Client: The target is a PH domain-containing protein from Paenisporosarcina.

Target sequence: MDNNQIPSAVNKDFLTKELGLIQHLNTTIFKKRDFFVLSPSVQNKSNGFDLREVSLNKYNRVAHNGYLLIRYKERFLIAKLANFRKKMMREELKATSTSKTSHWKFIVKETPTLHVVCQTDSDETYPLQEPSSNQLIKFFQ

Starting minibinder: MSESESLSDEEDRRFIRILFRAQDFAERMGFSHEEAGEFLREVRANPRSLEEIMERYERRYGR

Predicted structure:
């Protein structure tokens, strides 16, 4: 009956308890062996999220298999981090806000298919895949 | 180790890799958003058929 949990808490517990990922400090970085998982949470009505440059500086594509694993409400959306970074996290796409921290701003869109749009250039998009929980569990074993 | 897995477990392990291959293909082919959506939807429904699906779309839209 009361196994219903708040979506964001369940999604984070899924990463650590089911996928066996270890959260790096109190960041959105989760690791397991050579897996490097950048996992922002998107729970707001605007479907927006940010990725910070300092988080990417910890990613070593020679030593890591990197993934962007977006916790989109109660859903999981995934992309290869190296490919996403190459297209969507170029210097010219950085946010021009008053933030002192270099970052990129994105929005999750569902039509025509699940994808990310860069807020500073709406022509820049990247497709996302939505695997099942079991598919994620087996992938990160 | 892998001998103890069911066929369903093996398919689940490879699913995400298959979708990433499909994305790379759609990008190389230059599919529109709508074409990529149709293609990827078909791949998600039949991941074991990835090669056959890619061959069909290459014939339909290729050079």

Consultant: Every structure and outcome here reflects a computed prediction of the interface, with nothing measured in a lab.

Client: The first trial is Phe15Leu. Binder Phe15, in helix 1, rests against target Pro131 and Gln135. Is the variant predicted to bind more strongly?

Consultant: No, it is predicted to bind more weakly. Leucine keeps Gln135 but loses Pro131, although binder His33 picks up target His115. The smaller side chain probably cannot span the patch the ring covers. The starting design remains the parent sequence, the best so far, on which each trial builds.

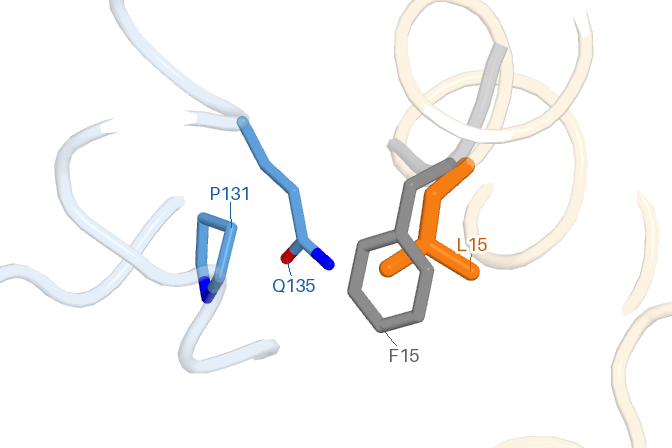
Phe15Leu is shown with the old side chain gray, the new one orange, and target Pro131 and Gln135 blue. Each close-up shows one of several predicted models, with close polar atoms joined by dashes; the discussion ignores those that don't recur across predictions.

Client: Binder Ile16 nestles among target Ile78, Pro131, Leu136 and Phe139. Should Ile16Ser be considered a gain-of-binding variant?

Consultant: No, predicted binding falls sharply, and the binder can no longer be placed reliably on the target. That leaves no new contacts to read, but a small polar serine is likely a poor partner for this hydrophobic cluster.

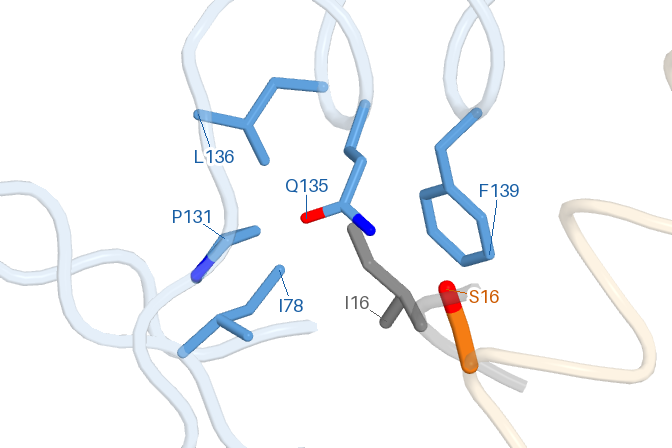
Ile16Ser is shown with target Ile78, Pro131, Leu136 and Phe139.

Client: Binder Asp9 lies against target Lys138 and forms a salt bridge with it. Is the binder improved by Asp9Gln?

Consultant: It appears not; the prediction hardly moves, so Asp9 stays. Glutamine still touches Lys138 without the salt bridge, suggesting that this charge pair contributes little.

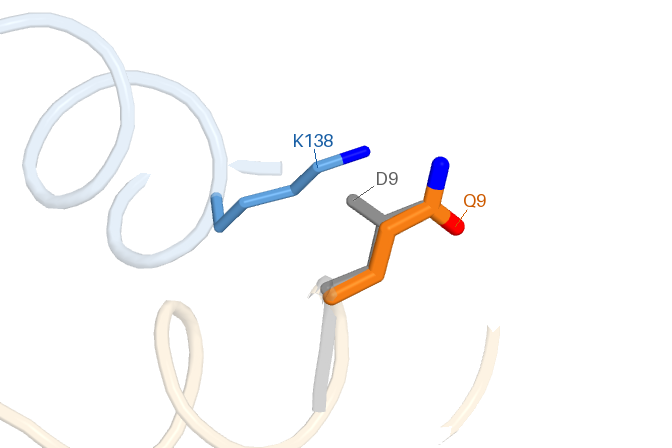
Asp9Gln is shown beside target Lys138.

Client: Binder Leu19 contacts target Gln129. If we introduce Leu19Thr, should we expect the binder to improve?

Consultant: Yes, improvement is expected, and Leu19Thr enters the parent sequence. Threonine still meets Gln129, while binder Gln23 moves its hydrogen bond from that residue to the backbone of target Pro127. Binder His33 and Leu40 gain contacts with target His115 and Pro127, respectively. A smaller, more polar side chain may let its neighbours settle against the target.

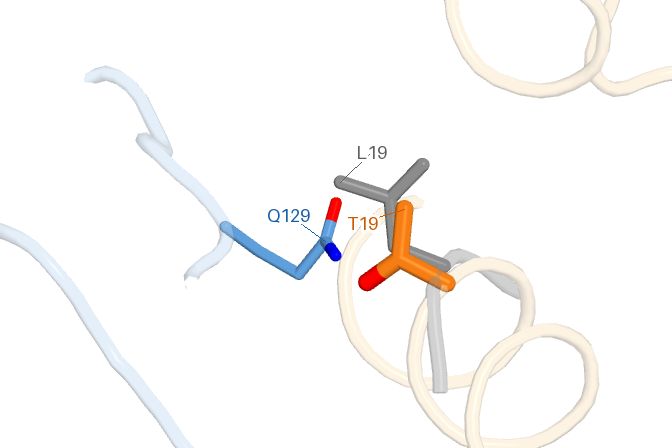
Leu19Thr is shown beside target Gln129.

Client: Binder Ala36, in helix 2, has no consistent contact with the target. Is binding worse or better with Ala36Val?

Consultant: Neither; predicted binding is about the same. Valine reaches target Pro127, and binder Gln23 gains packing there and a hydrogen bond to target Gln129. The added contacts bring no evident benefit, so the edit is left out.

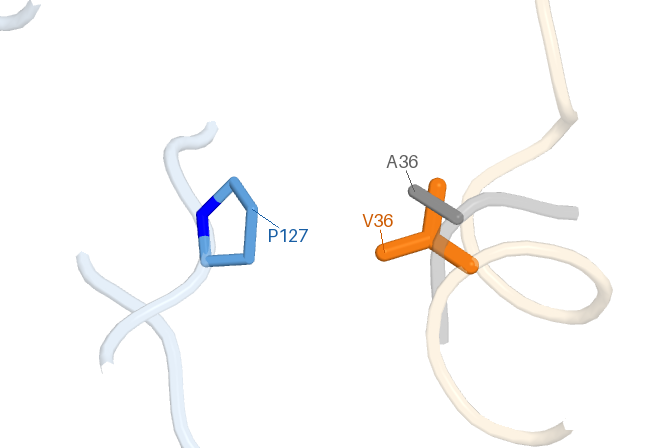
Ala36Val is shown beside target Pro127.

Client: In the parent sequence, Phe15 touches target Gln135, and Ile16 touches target Pro131, Leu136 and Phe139. Would you class Phe15Met/Ile16Val as affinity-enhancing, affinity-reducing or neutral?

Consultant: Affinity-reducing, as modelled. Met15 only grazes Gln135, while Val16 meets Pro131, Gln135 and Phe139. Binder Asp12 loses its hydrogen bond to target Asn134, and binder His33 gives up target Pro112 while gaining a hydrogen bond to target Thr125. Losing the ring is a plausible cause given Phe15Leu, but this trial cannot separate the edits.

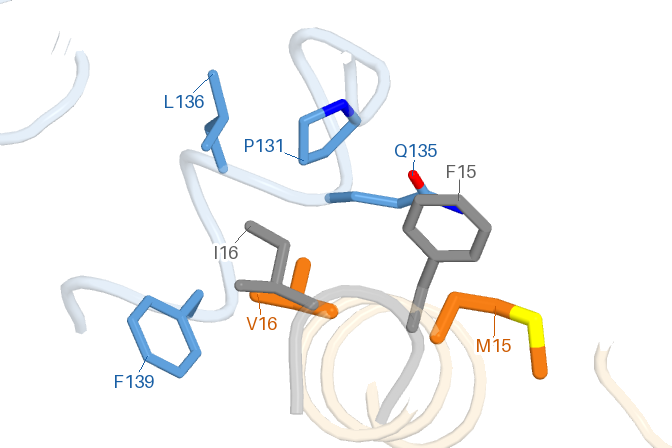
Phe15Met/Ile16Val is shown with target Pro131, Gln135, Leu136 and Phe139.

Client: Binder Ile16 has those same partners, and His33, in helix 2, lies against target Pro112 and His115. Is Ile16Val/His33Leu predicted to bind more strongly?

Consultant: Yes, stronger binding is predicted, and both edits join Leu19Thr in the parent sequence. Val16 keeps only target Phe139, but Leu33 touches target Pro112, Thr113, His115 and Pro127, and binder Leu40 gains target Gln129. Leucine plausibly suits the nonpolar proline rings better than histidine does, though neither edit appears alone to settle the credit.

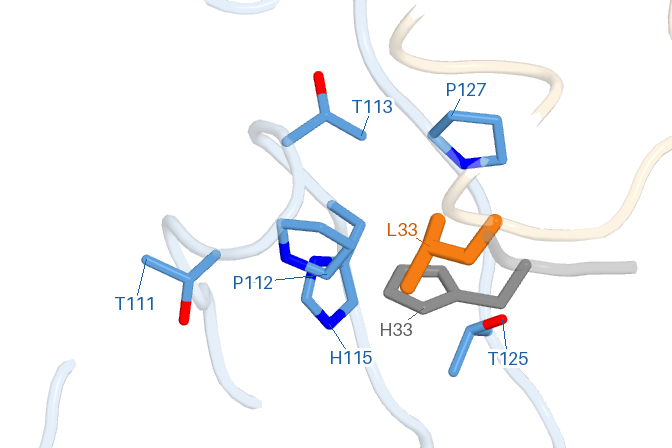
His33Leu is shown with target Pro112, Thr113, His115 and Pro127.

Client: Binder Gln23 hydrogen-bonds to the backbone of target Pro127, and binder Glu34 just brushes target Pro112. Does Gln23Tyr/Glu34Trp count as a gain-of-binding variant?

Consultant: No, it loses binding in the prediction. Yet Tyr23 lies along target Pro127, Leu128 and Gln129, hydrogen-bonding to the backbone of the latter two. Trp34 rests on Pro112, and binder Leu33 adds target Thr125. The lost Pro127 hydrogen bond or the extra bulk may outweigh these gains, and either edit could be responsible.

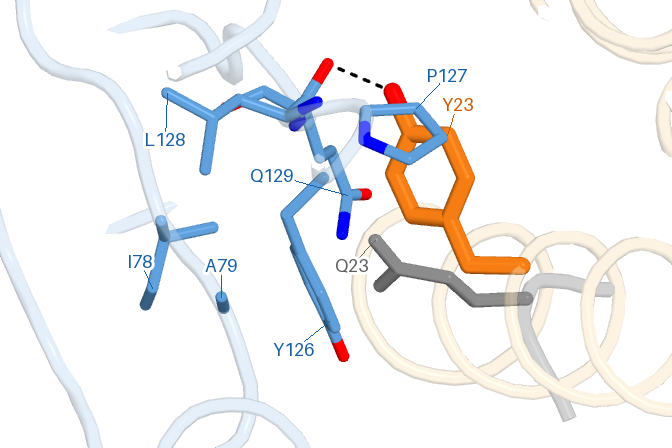
Gln23Tyr is shown with target Pro127, Leu128 and Gln129.

Client: Binder Glu51, in helix 3, makes no lasting contact with the target. Is the binder improved by Glu51Asp?

Consultant: It appears not; the computed result is much the same. Aspartate keeps the charge and also stays off the interface, which probably explains it.

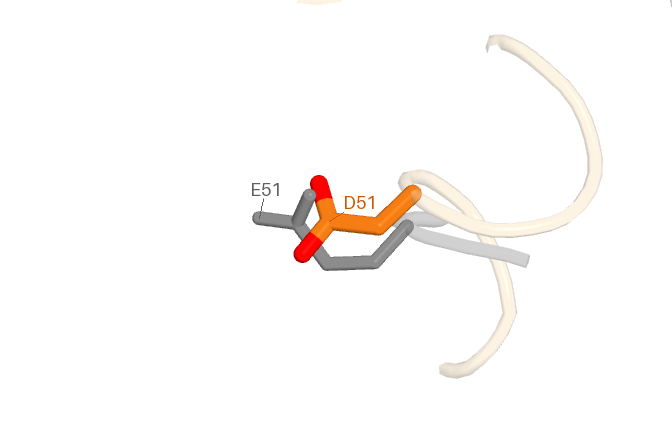
Glu51Asp is shown with no target residue near enough to draw.

Client: Binder Phe15 touches target Pro131 and Gln135, while binder Phe20 sits among target Tyr67, Ile78, Ala79, Lys80 and Phe139. Should we expect improvement from Phe15Gln/Phe20Trp?

Consultant: No, expect a steep decline, with no trustworthy bound arrangement. Glutamine removes an aromatic ring, and tryptophan may be too large for the site Phe20 fills. The blame cannot be divided between them.

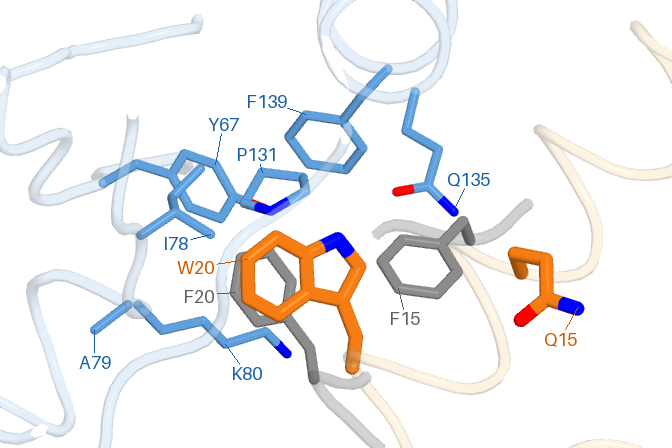
Phe15Gln/Phe20Trp is shown with target Tyr67, Ile78, Lys80, Pro131, Gln135 and Phe139.

Client: Binder Asp12 hydrogen-bonds to target Asn134 and touches Gln135 and Lys138. Binder Leu33 covers target Pro112, Thr113, His115 and Pro127. Is binding worse or better with Asp12Glu/Leu33Lys?

Consultant: Far worse, by prediction. Glu12 has only a hydrogen bond to Gln135, and Lys33 keeps Pro112 and His115 but loses Thr113 and Pro127. A charge may sit poorly on that proline-lined patch, and the longer acid may fit its site less well; either or both could matter.

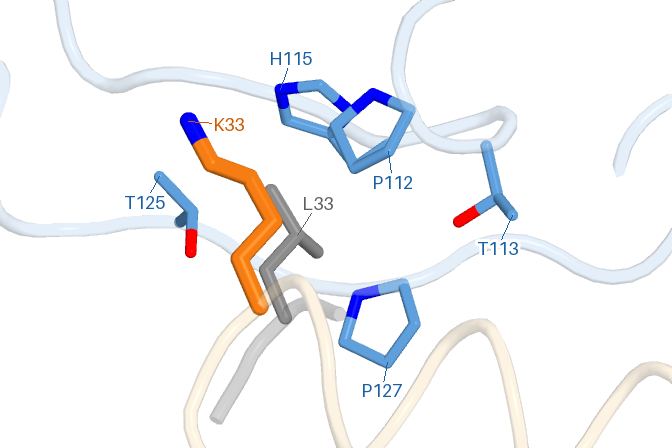
Leu33Lys is shown with target Pro112, Thr113, His115 and Pro127.

Client: Binder Asp9 pairs with target Lys138, and binder Phe15 rests on target Pro131 and Gln135. How would you classify the effect of Asp9Ala/Phe15Tyr on affinity?

Consultant: Neutral, as computed, so neither edit is kept. Ala9 touches Lys138 without a salt bridge, and Tyr15 retains both partners. Binder Glu27 and Leu33 gain target Tyr126 and Thr125, respectively, while binder Asp12 loses its hydrogen bond to target Asn134. Alongside the earlier replacements, this suggests that position 15 favors an aromatic ring.

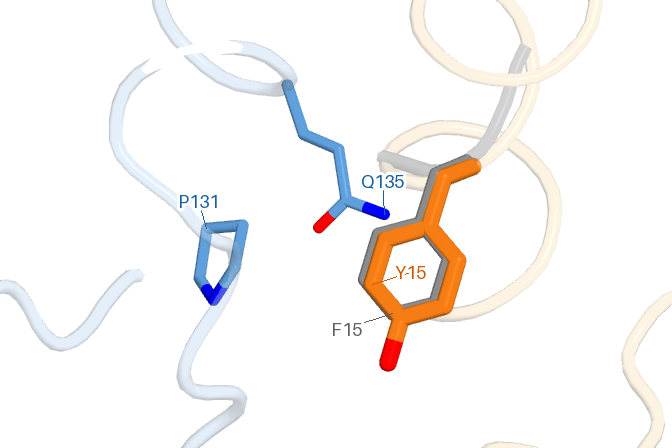
Phe15Tyr is shown with target Pro131 and Gln135.

Client: Binder Leu40, in helix 2, leans on target Gln129. Is Leu40Gln predicted to bind more strongly?

Consultant: No, predicted binding is comparable. Glutamine keeps Gln129 and hydrogen-bonds to target Thr113. Binder Leu33 trades Thr113 for target Thr125, and binder Glu27 packs against target Tyr126. The new bond may merely repay the cost of taking a polar group out of water.

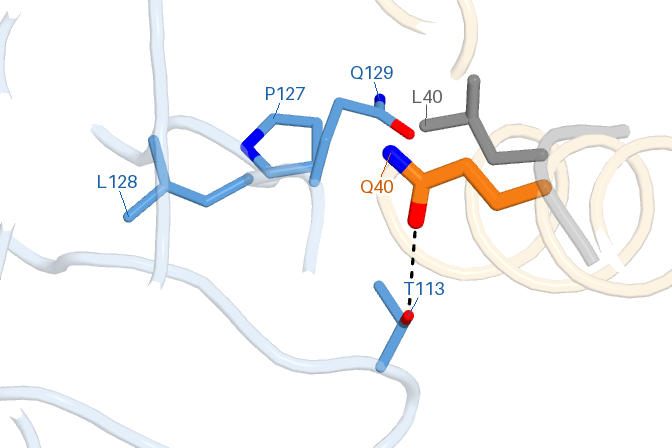
Leu40Gln is shown with target Thr113, Pro127, Leu128 and Gln129.

Client: Binder Glu3 sits in a loop with no stable target contact. Should Glu3Pro be considered a gain-of-binding variant?

Consultant: No, the modelled effect on binding is neutral. Proline does not engage the target either, so stiffening this end of the chain probably matters little.

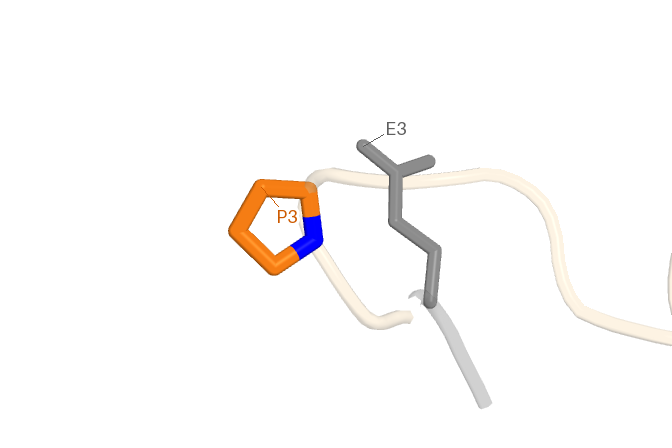
Glu3Pro is shown with the old binder overlaid on the new pose and no target residue close enough to draw.

Client: Back at binder Gln23, with its hydrogen bond to the backbone of target Pro127, is the binder improved by Gln23Phe?

Consultant: It appears not; predicted binding worsens. The ring lies against target Pro127, Leu128 and Gln129 but cannot make that bond. Target Gln129 also gains binder Phe15 and loses binder Leu40. Tyrosine loses the same bond, so I infer that this site prefers glutamine's slim amide to a broad ring.

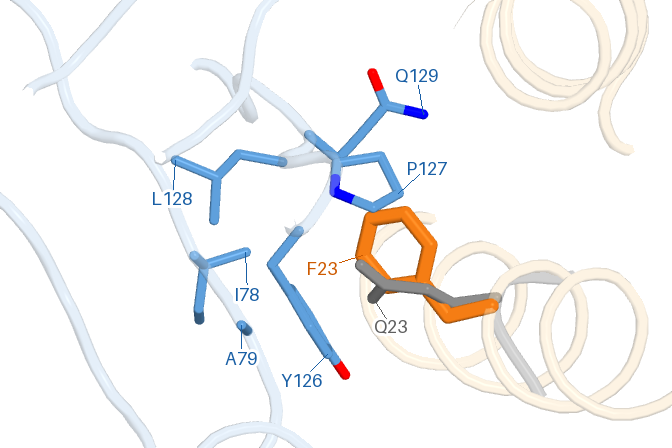
Gln23Phe is shown with target Pro127, Leu128 and Gln129.

Client: If we introduce Asp9Thr, replacing the binder's salt-bridge partner for target Lys138, should we expect improvement?

Consultant: No, expect no meaningful change. Threonine stays against Lys138, binder Asp12 adds a hydrogen bond to target Gln135, and binder Glu27 packs against target Tyr126. Again the salt bridge looks dispensable.

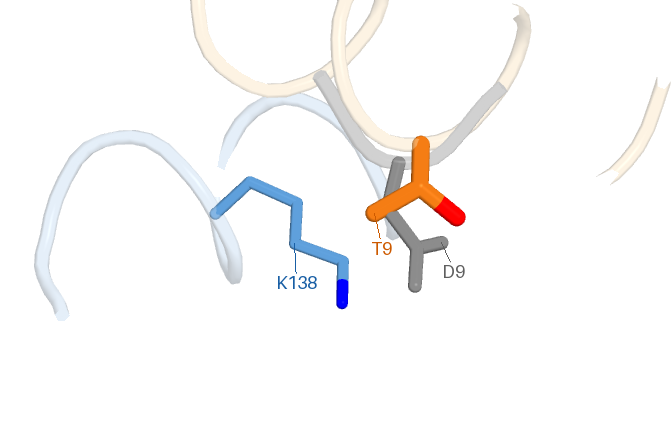
Asp9Thr is shown beside target Lys138.

Client: Binder Thr19 touches target Gln129. Is binding worse or better with Thr19Tyr?

Consultant: Neither; computed binding is essentially unchanged. Tyrosine reaches target Pro131 as well as Gln129. Binder Arg13 hydrogen-bonds to the target's Lys138 backbone, binder Gln23 bonds to Gln129, and binder Glu27 packs against target Tyr126. However, binder Phe15, Arg17 and Leu40 lose target Pro131, Phe139 and Gln129, respectively. Gains and losses may cancel, and since a large ring is tolerated, small size alone cannot explain threonine's advantage over leucine.

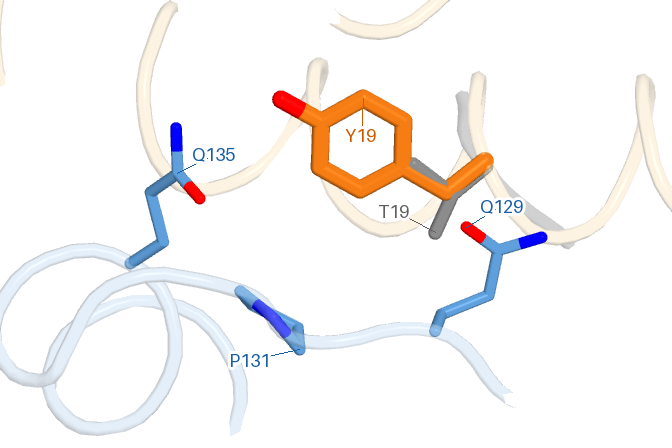
Thr19Tyr is shown with target Gln129, Pro131 and Gln135.

Client: Binder Arg17 lies against target Phe139. Is Arg17Thr affinity-enhancing, affinity-reducing or neutral?

Consultant: Neutral, in the prediction. The shorter threonine scarcely reaches Phe139, while binder Val16 gains target Ile78. Either that compensates, or the arginine contact is worth little.

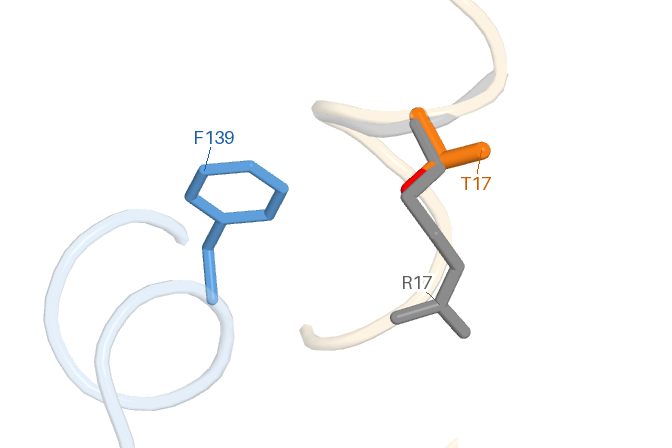
Arg17Thr is shown beside target Phe139.

Client: Binder Glu34 makes only glancing contact with target Pro112. Is Glu34Gln predicted to bind more strongly?

Consultant: No, it is predicted to bind comparably, so the parent sequence stands. Glutamine sits more fully against Pro112, but neither that contact nor the lost charge seems important.

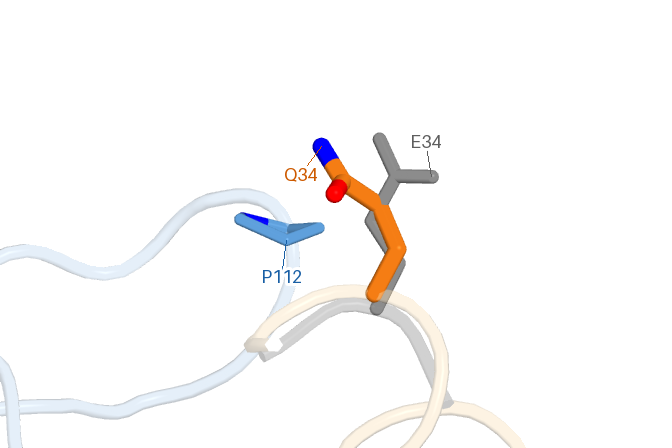
Glu34Gln is shown beside target Pro112.

Client: Which design comes out best overall?

Consultant: The one carrying Ile16Val/Leu19Thr/His33Leu, which is predicted to be far better than the start and has a confidently modelled interface.

Final sequence: MSESESLSDEEDRRFVRITFRAQDFAERMGFSLEEAGEFLREVRANPRSLEEIMERYERRYGR

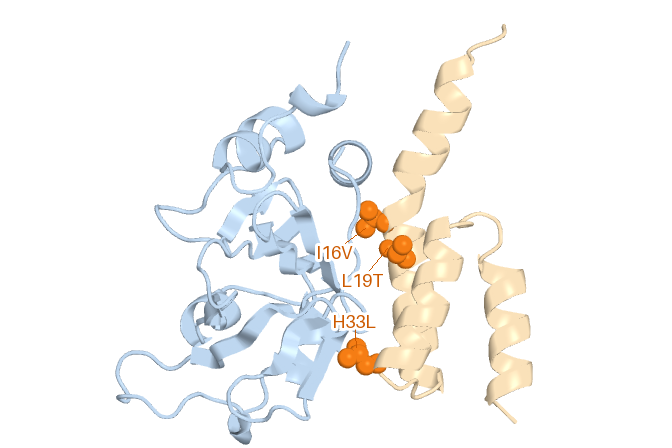
The whole final complex is shown with the target pale blue, the binder pale orange, and the Ile16Val/Leu19Thr/His33Leu side chains as orange spheres.

Client: What does this target want from a binder?

Consultant: The predictions favor a hydrophobic face on binder helix 1. That means an aromatic ring at 15 against target Pro131 and Gln135, and a branched nonpolar residue at 16 against target Phe139. Binder Phe20 fills the site around target Tyr67 and Ile78, though its only replacement comes paired with another edit. On helix 2, they favor leucine at 33 against target Pro112 and Pro127, also on evidence from paired edits.

Beside that face, they favor threonine or tyrosine over leucine at binder position 19, and glutamine at 23 to hydrogen-bond with the target's Pro127 backbone. The best design also links binder Asp12 to target Asn134, binder Asp24 to target Lys80 and Asn83, and binder Glu27 to target Tyr126, although no trial isolates their value. Binder positions 3, 9, 17, 34, 36, 40 and 51 tolerate at least one substitution without benefit.

The predictions argue against serine at 16, nonaromatic residues at 15 and rings at 23, and less certainly against tryptophan at 20, glutamate at 12 and lysine at 33. They favor matching each patch's shape and chemistry over simply adding contacts.